Target, a bacterial RelE/StbE family addiction module toxin: MPWGVKLKTGAAKAINKLDKPVRDRIKTFLAQLAEQDNPRINGKALQGKLSAYWRYRVGDYRLICQIQDDELIVLVVELGHRKDVYRDKH

Starting nanobody: EVQLVESGGGLVQPGGSLRLSCAASGRTSSLYIMAWFRQAPGQEREFVAGIRLRSGRTLYADSVRGRFTNSRDNSKNTLYLQMNSLRAEDTAVYYCAAGPIYDDSDTNLKPLAVYWGQGTLVTVSS

This is the structural model for those sequences.
Amino acid sequence: MPWGVKLKTGAAKAINKLDKPVRDRIKTFLAQLAEQDNPRINGKALQGKLSAYWRYRVGDYRLICQIQDDELIVLVVELGHRKDVYRDKH
Amino acid sequence: EVQLVESGGGLVQPGGSLRLSCAASGRTSSLYIMAWFRQAPGQEREFVAGIRLRSGRTLYADSVRGRFTNSRDNSKNTLYLQMNSLRAEDTAVYYCAAGPIYDDSDTNLKPLAVYWGQGTLVTVSS
């Protein structure tokens, strides 16, 4: 069952500001993710207050996603360099 | 992979109509959105019309709203663009684009599109 990949406004702005080679790597990753039966396999579930979210890595970039099983959508809520995406004081 | 092939371009007088087709083949089940873009000489490729394949929701650039209609054949992987009341400024190479990635606006699909066709030329001239 194929998945759609939706970028929230902030994530869409972030990907559009990236250099083309980096943007293309992320697009390729997301297209491959959309083809998997279970998009969770290549990601890591976050814990604590963010336990509903999944993190993916593409080079130095991180994608924080919400997986919406009922709609078959991977919602990218945040995308950015690993230093800028989601901060835990730990 | 997905392949996209456009057809239906040609020469038409101002005020005329054309219907473009974009046939998708390959792993088309992975497609979530399809769209038309166009590029006139010396200009950047611009969004014309898009459709979300699951809902059928369509969106149009302001310059074509009311004149162009996106539709698709449910039994085929084909996107159509019905172009009415054509004007000289509609002259361009029209490209089909598709992929699984989209955002809230749908009009900002150019950087997000994964697959592109080769284009079909539309000339509106007396």

The site spans a target strand (G4 to L7), neighbouring L72 and I73, and helical residues including A12, K27, L30, A31 and E35. The nanobody's CDR3 pairs with the strand through the backbones of P100 and Y102, while CDR1 and CDR2 contribute charged contacts and hydrogen bonds.

Numbering runs sequentially along each chain, without an antibody scheme. All structures and outcomes here are computed, not measured. Each mutant is built on, and compared with, the best design so far: the baseline.

## Mutant 1

If P100G + Y102I + Y115E is tested, it should come out far behind the baseline. The model cannot place it reliably. Y115 only grazed target E35, but P100 and Y102 hydrogen-bonded to the target strand, so disturbed pairing is a plausible cause.

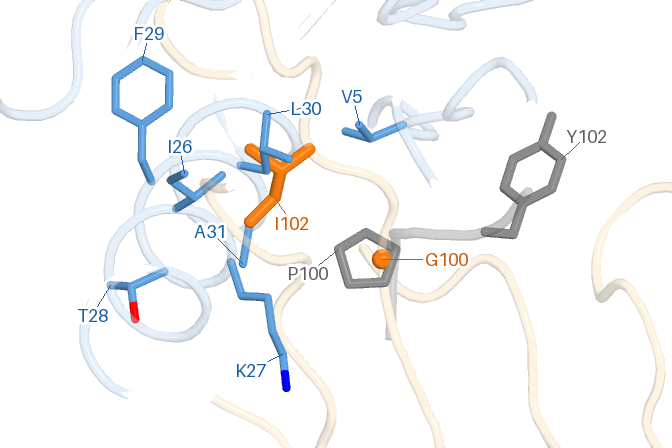
Y102I and P100G overlaid on the baseline pose, with old side chains gray, new ones orange and target residues, including V5, L30 and A31, blue. Each close-up shows one of several predicted models, with close polar atoms joined by dashes; the text goes by what most predictions agree on, which may be fewer bonds.

## Mutant 2

With D106G + T107R + P111G, predicted affinity is gained, and this becomes the baseline. Positions 106 and 107 make no lasting contact before or after. G111 gives up proline's packing on target N16 but keeps the backbone hydrogen bond to K27. Binder Y32 gains bonds to the target backbone at P2 and L72, perhaps because a more flexible CDR3 lets the nanobody settle.

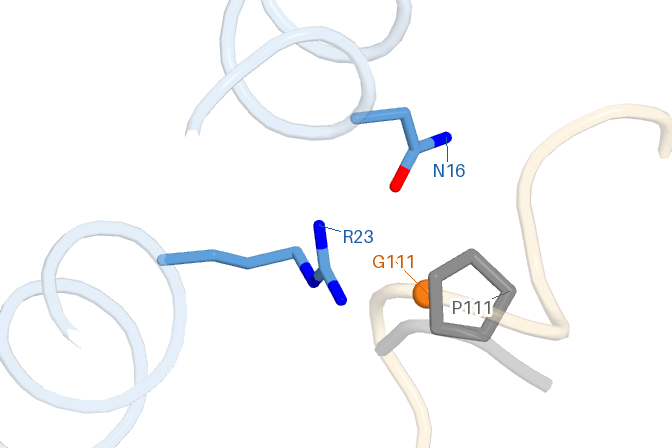
P111G beside target N16 and R23.

## Mutant 3

Y32R + P100H is predicted to strengthen binding, and both swaps carry forward. In CDR1, R32 trades tyrosine's contacts around target G4 for a salt bridge with E35 and hydrogen bonds to the backbone of W3 and A34. H100 packs on target A31 but loses the bond to V5. Arginine's reach and charge may outweigh that loss.

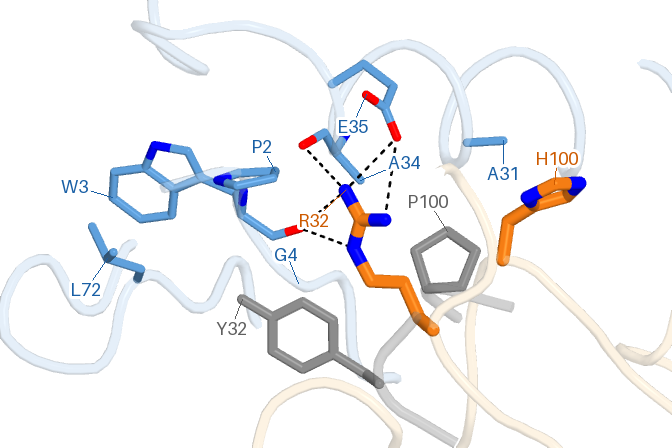
Y32R and P100H among target W3, G4, A31, A34 and E35.

## Mutant 4

S30T + Y102L is classed as strongly affinity-reducing in the prediction, with no dependable pose. S30 only brushed target E35, whereas Y102 paired with V5 and L7 and lay against K6. Leucine could make the same backbone bonds, so suspicion falls on the lost ring.

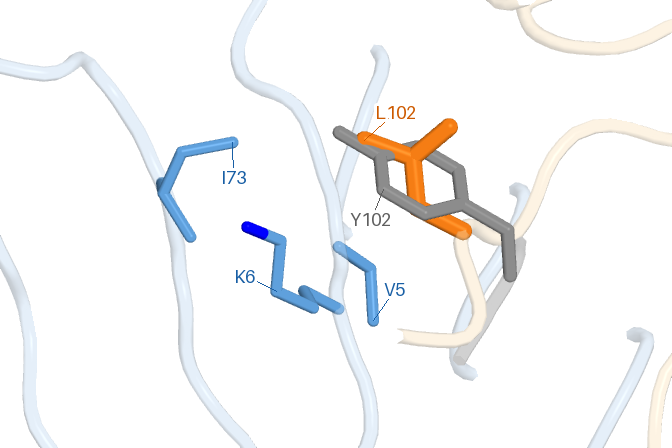
Y102L near target V5, K6 and I73.

## Mutant 5

R52E + D103L seems to hurt predicted binding badly. In CDR2, E52 turns a like-charge encounter with target K6 into a salt bridge, and L103 packs on A12, which aspartate only skimmed. But the pose shifts, and binder R32 loses target W3, A34 and E35. Attractive local contacts need not improve the whole interface.

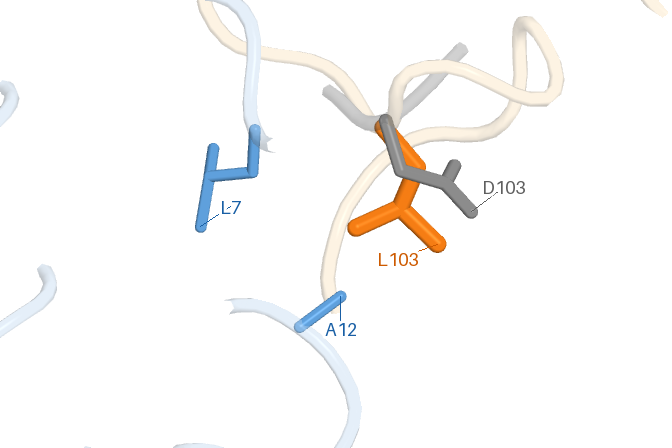
D103L beside target L7 and A12.

## Mutant 6

After R32H + I101W + N108Y, expected affinity is much lower, and no reliable pose emerges. I101 nestled among target V5, L7, K27 and L30, where tryptophan may be too bulky. R32's salt bridge and N108's contacts with target A12 and N16 are also at stake.

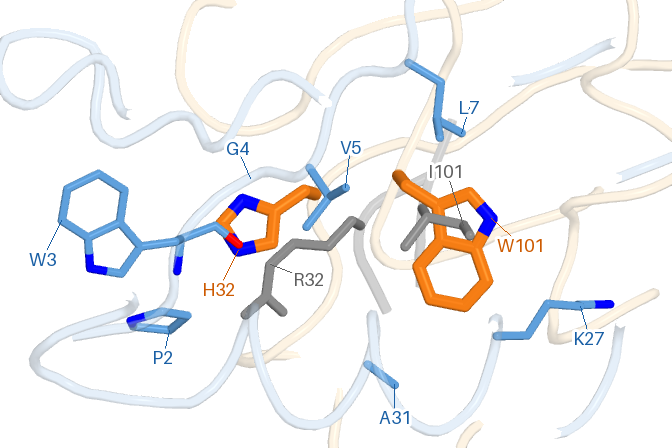
I101W and R32H with target W3, V5, L7 and K27.

## Mutant 7

S30Y + R52L + R54D should finish behind the baseline. Y30 gains packing on target P2 and E35, and L52 removes the like charge near K6. However, D54 loses arginine's hydrogen bonds to the target backbone at E71 and L72, and binder R32 leaves E35. These losses may outweigh the gains.

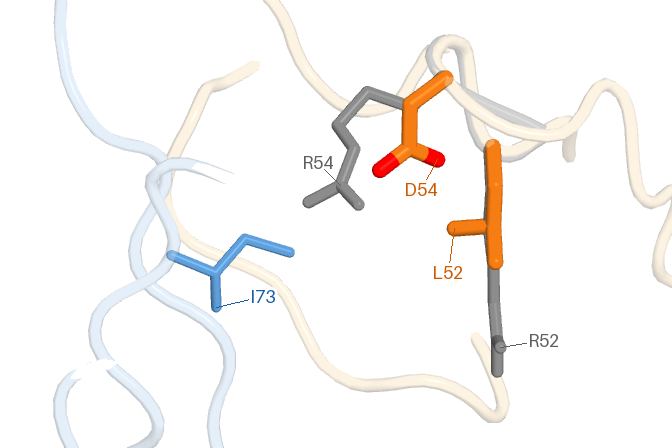
R54D and R52L near target I73, with the old binder overlaid on the new pose.

## Mutant 8

R32K + I101V costs a great deal of predicted affinity. K32 keeps the salt bridge to target E35 but not the bonds to W3 and A34, suggesting that charge alone cannot replace arginine's branched tip. The smaller V101 also loses touch with target K27.

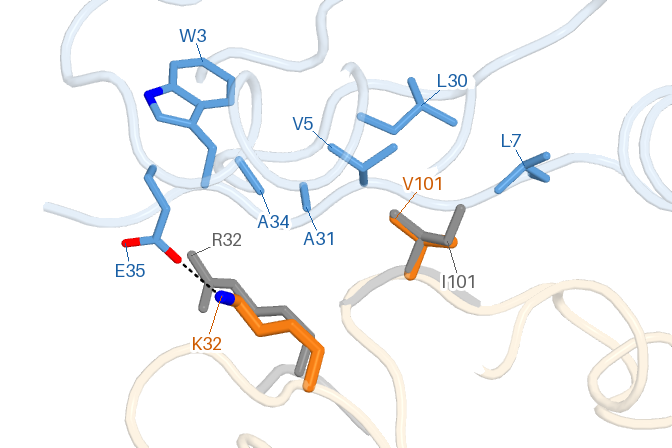
I101V and R32K with target W3, L7, L30, A34 and E35.

## Mutant 9

R32K + G111W is predicted to weaken binding sharply. W111 adds packing on target L7, I15 and R23 and a hydrogen bond to N16, while K32 gives up arginine's polar contacts and rests on G4. Lysine is again a suspect, though tryptophan may share the blame.

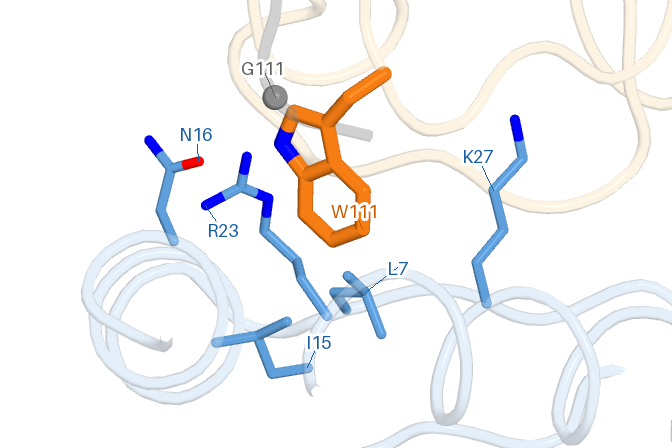
G111W among target L7, I15, N16, R23 and K27.

## Mutant 10

The prediction puts R32N + N108S firmly in the affinity-reducing class, without a trustworthy pose. Short, neutral asparagine cannot form R32's salt bridge to target E35, and serine may cover A12 less well than N108 did.

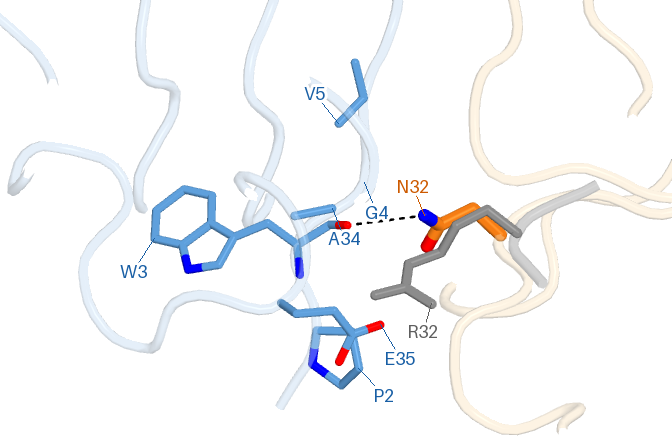
R32N near target W3, A34 and E35.

## Mutant 11

Y102G + N108L + A113E appears very damaging to modelled binding, and the pose is unresolved. Glycine removes the side chain that lay on target K6. The other swaps alter residues whose backbones bonded to target N16 and K27, so no single cause stands out.

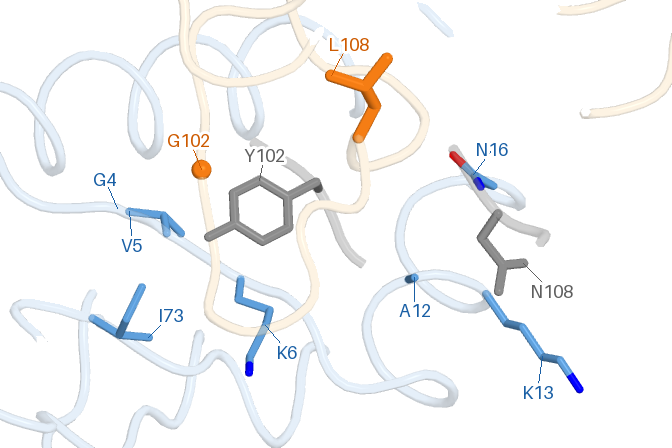
Y102G and N108L overlaid on the baseline pose, near target K6, A12 and N16.

## Mutant 12

After R52V + Y102R, predicted affinity is about the same, so the baseline stays. R102 preserves the pairing with target V5 and L7 and packs on K6 despite their like charges, while V52 removes another positive charge near K6. A long side chain can apparently stand in for the ring.

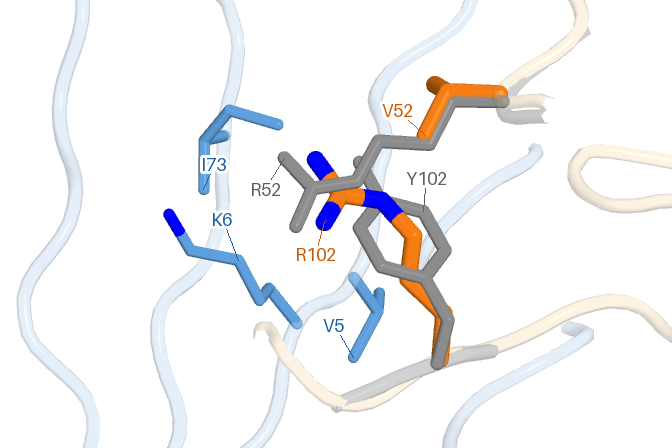
Y102R and R52V near target V5, K6 and I73.

## Mutant 13

If tested, Y102V + D103L + A113E should trail the baseline by a wide margin. Its placement is uncertain. Valine may be too short to cover target K6 as tyrosine did, but the other swaps have also appeared in weaker mutants.

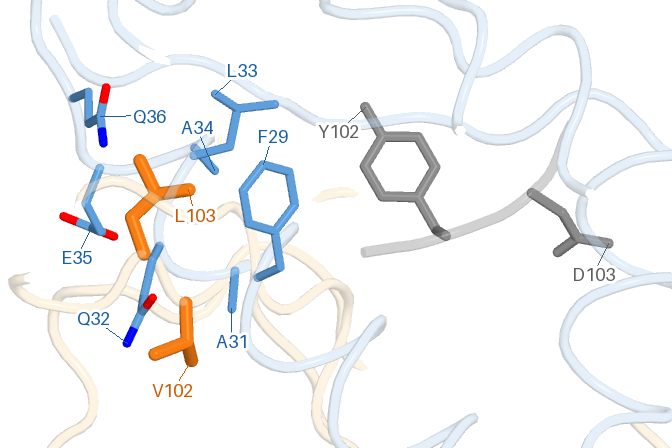
Y102V and D103L overlaid on the baseline pose, with target A31, A34 and E35.

## Mutant 14

H100P + N108L + K110E brings a gain in predicted affinity and becomes the baseline. The restored P100 trades packing on target A31 for A34 and regains the backbone bond to V5, possibly by stiffening the loop. L108 loses asparagine's contacts, and position 110 remains without steady ones. Binder R32 moves from target E35 to bond with the backbone of P2 and L72, so its salt bridge looks dispensable.

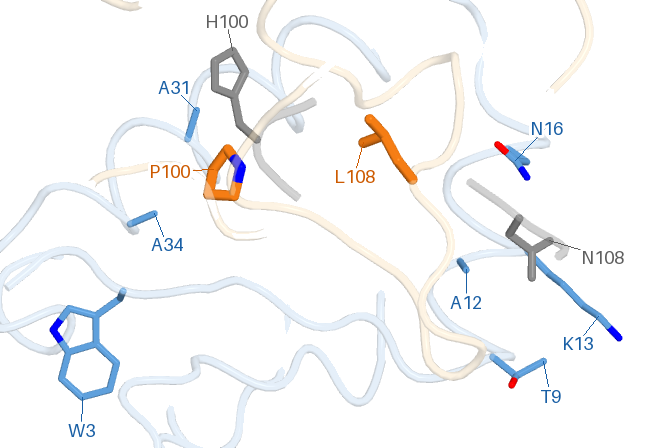
H100P and N108L with target A12, N16, A31 and A34.

## Mutant 15

L109I + G111R + A113G is predicted to weaken binding greatly. Residue 109 shifts from target A12 to L7, and G113 loses the backbone bond to K27. Where glycine made only light contact, R111 presses against target R23, probably at an electrostatic cost.

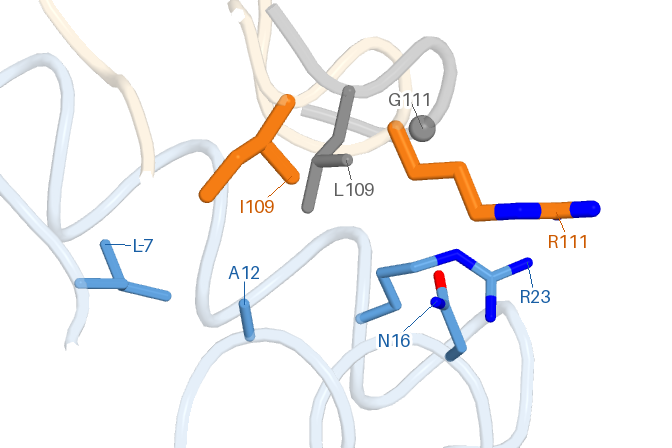
G111R and L109I with target L7, A12, N16 and R23.

## Mutant 16

R54T + Y102W is classed as roughly affinity-neutral by the model and is not kept. W102 retains the strand pairing and spreads beyond target K6 onto G4, V5 and I73. R54 only grazed the target in this baseline, so threonine probably gives up little.

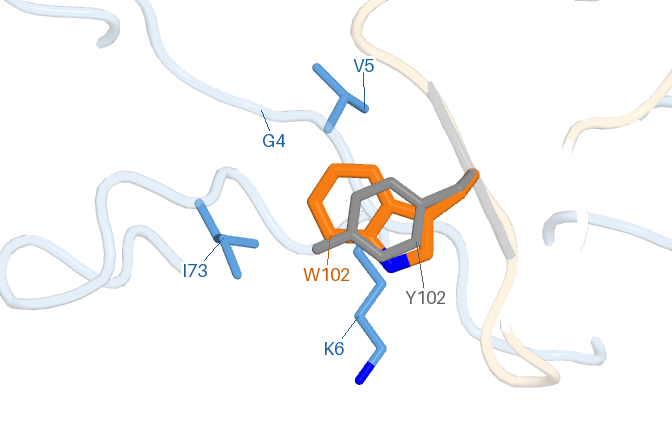
Y102W against target G4, V5, K6 and I73.

## Mutant 17

P100S + D103L seems to hurt computed binding severely. S100 still bonds to target V5 but loses the packing on A34, and L103, like aspartate, hardly reaches the target. Binder I101 and A113 lose contacts with target L7 and K27 respectively, suggesting a less well seated loop.

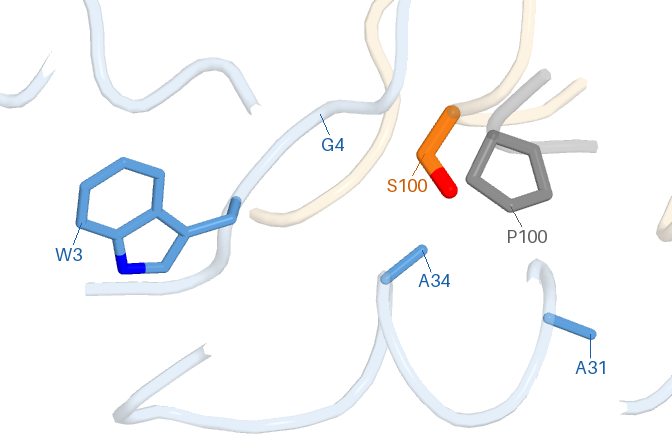
P100S near target W3, G4, A31 and A34.

## Mutant 18

After R54W + Y102A + A113K, expected affinity is far lower, with no credible pose. Alanine offers little to pack on target K6, and K113 may be repelled by K27, to which A113 bonded. The effect of replacing the lightly engaged R54 is unclear.

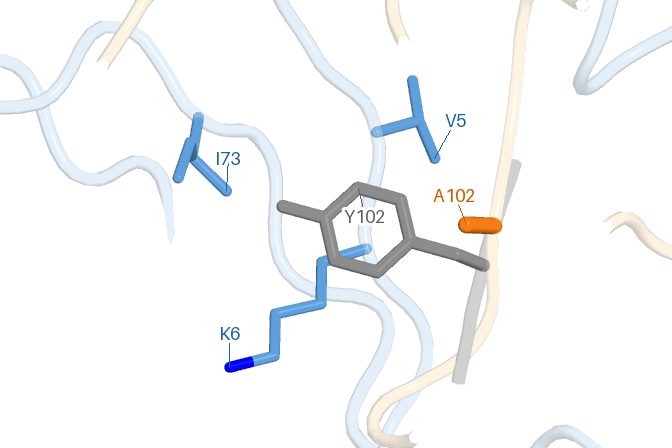
Y102A near target V5, K6 and I73.

## What this target wants

The best design is mutant 14, with a confidently modelled interface and far better predicted binding than the start. It carries Y32R + D106G + T107R + N108L + K110E + P111G, none of which was tried alone.

Final nanobody: EVQLVESGGGLVQPGGSLRLSCAASGRTSSLRIMAWFRQAPGQEREFVAGIRLRSGRTLYADSVRGRFTNSRDNSKNTLYLQMNSLRAEDTAVYYCAAGPIYDDSGRLLEGLAVYWGQGTLVTVSS

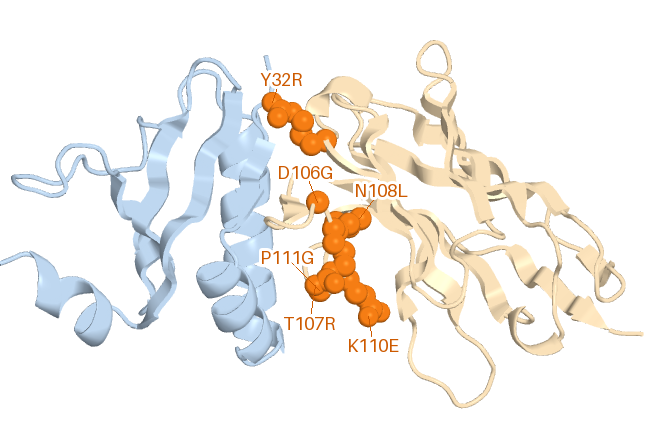
The final complex, with the target pale blue, the binder pale orange and side chains that differ from the start as orange spheres.

The predictions favor a CDR3 that pairs with target V5 and L7 through the backbones of binder P100, Y102 and D104. Position 100 suits proline, with histidine workable, and 101 suits isoleucine against target V5, L7 and L30. Position 102 appears to need a long or aromatic side chain over target K6: tyrosine, tryptophan or arginine.

Around this core, the model favors arginine at 32 to reach the target backbone, and glycine at 111. Binder R27 and D104 form salt bridges with target E35 and K6, L109 and L112 pack on A12 and I15, and A113's backbone bonds to K27.

The predictions argue against small or branched aliphatic residues at 102, lysine, histidine or asparagine at 32, leucine at 103, large side chains at 111, and replacing I101 or A113. Those swaps always came with others, so these cautions remain inferences.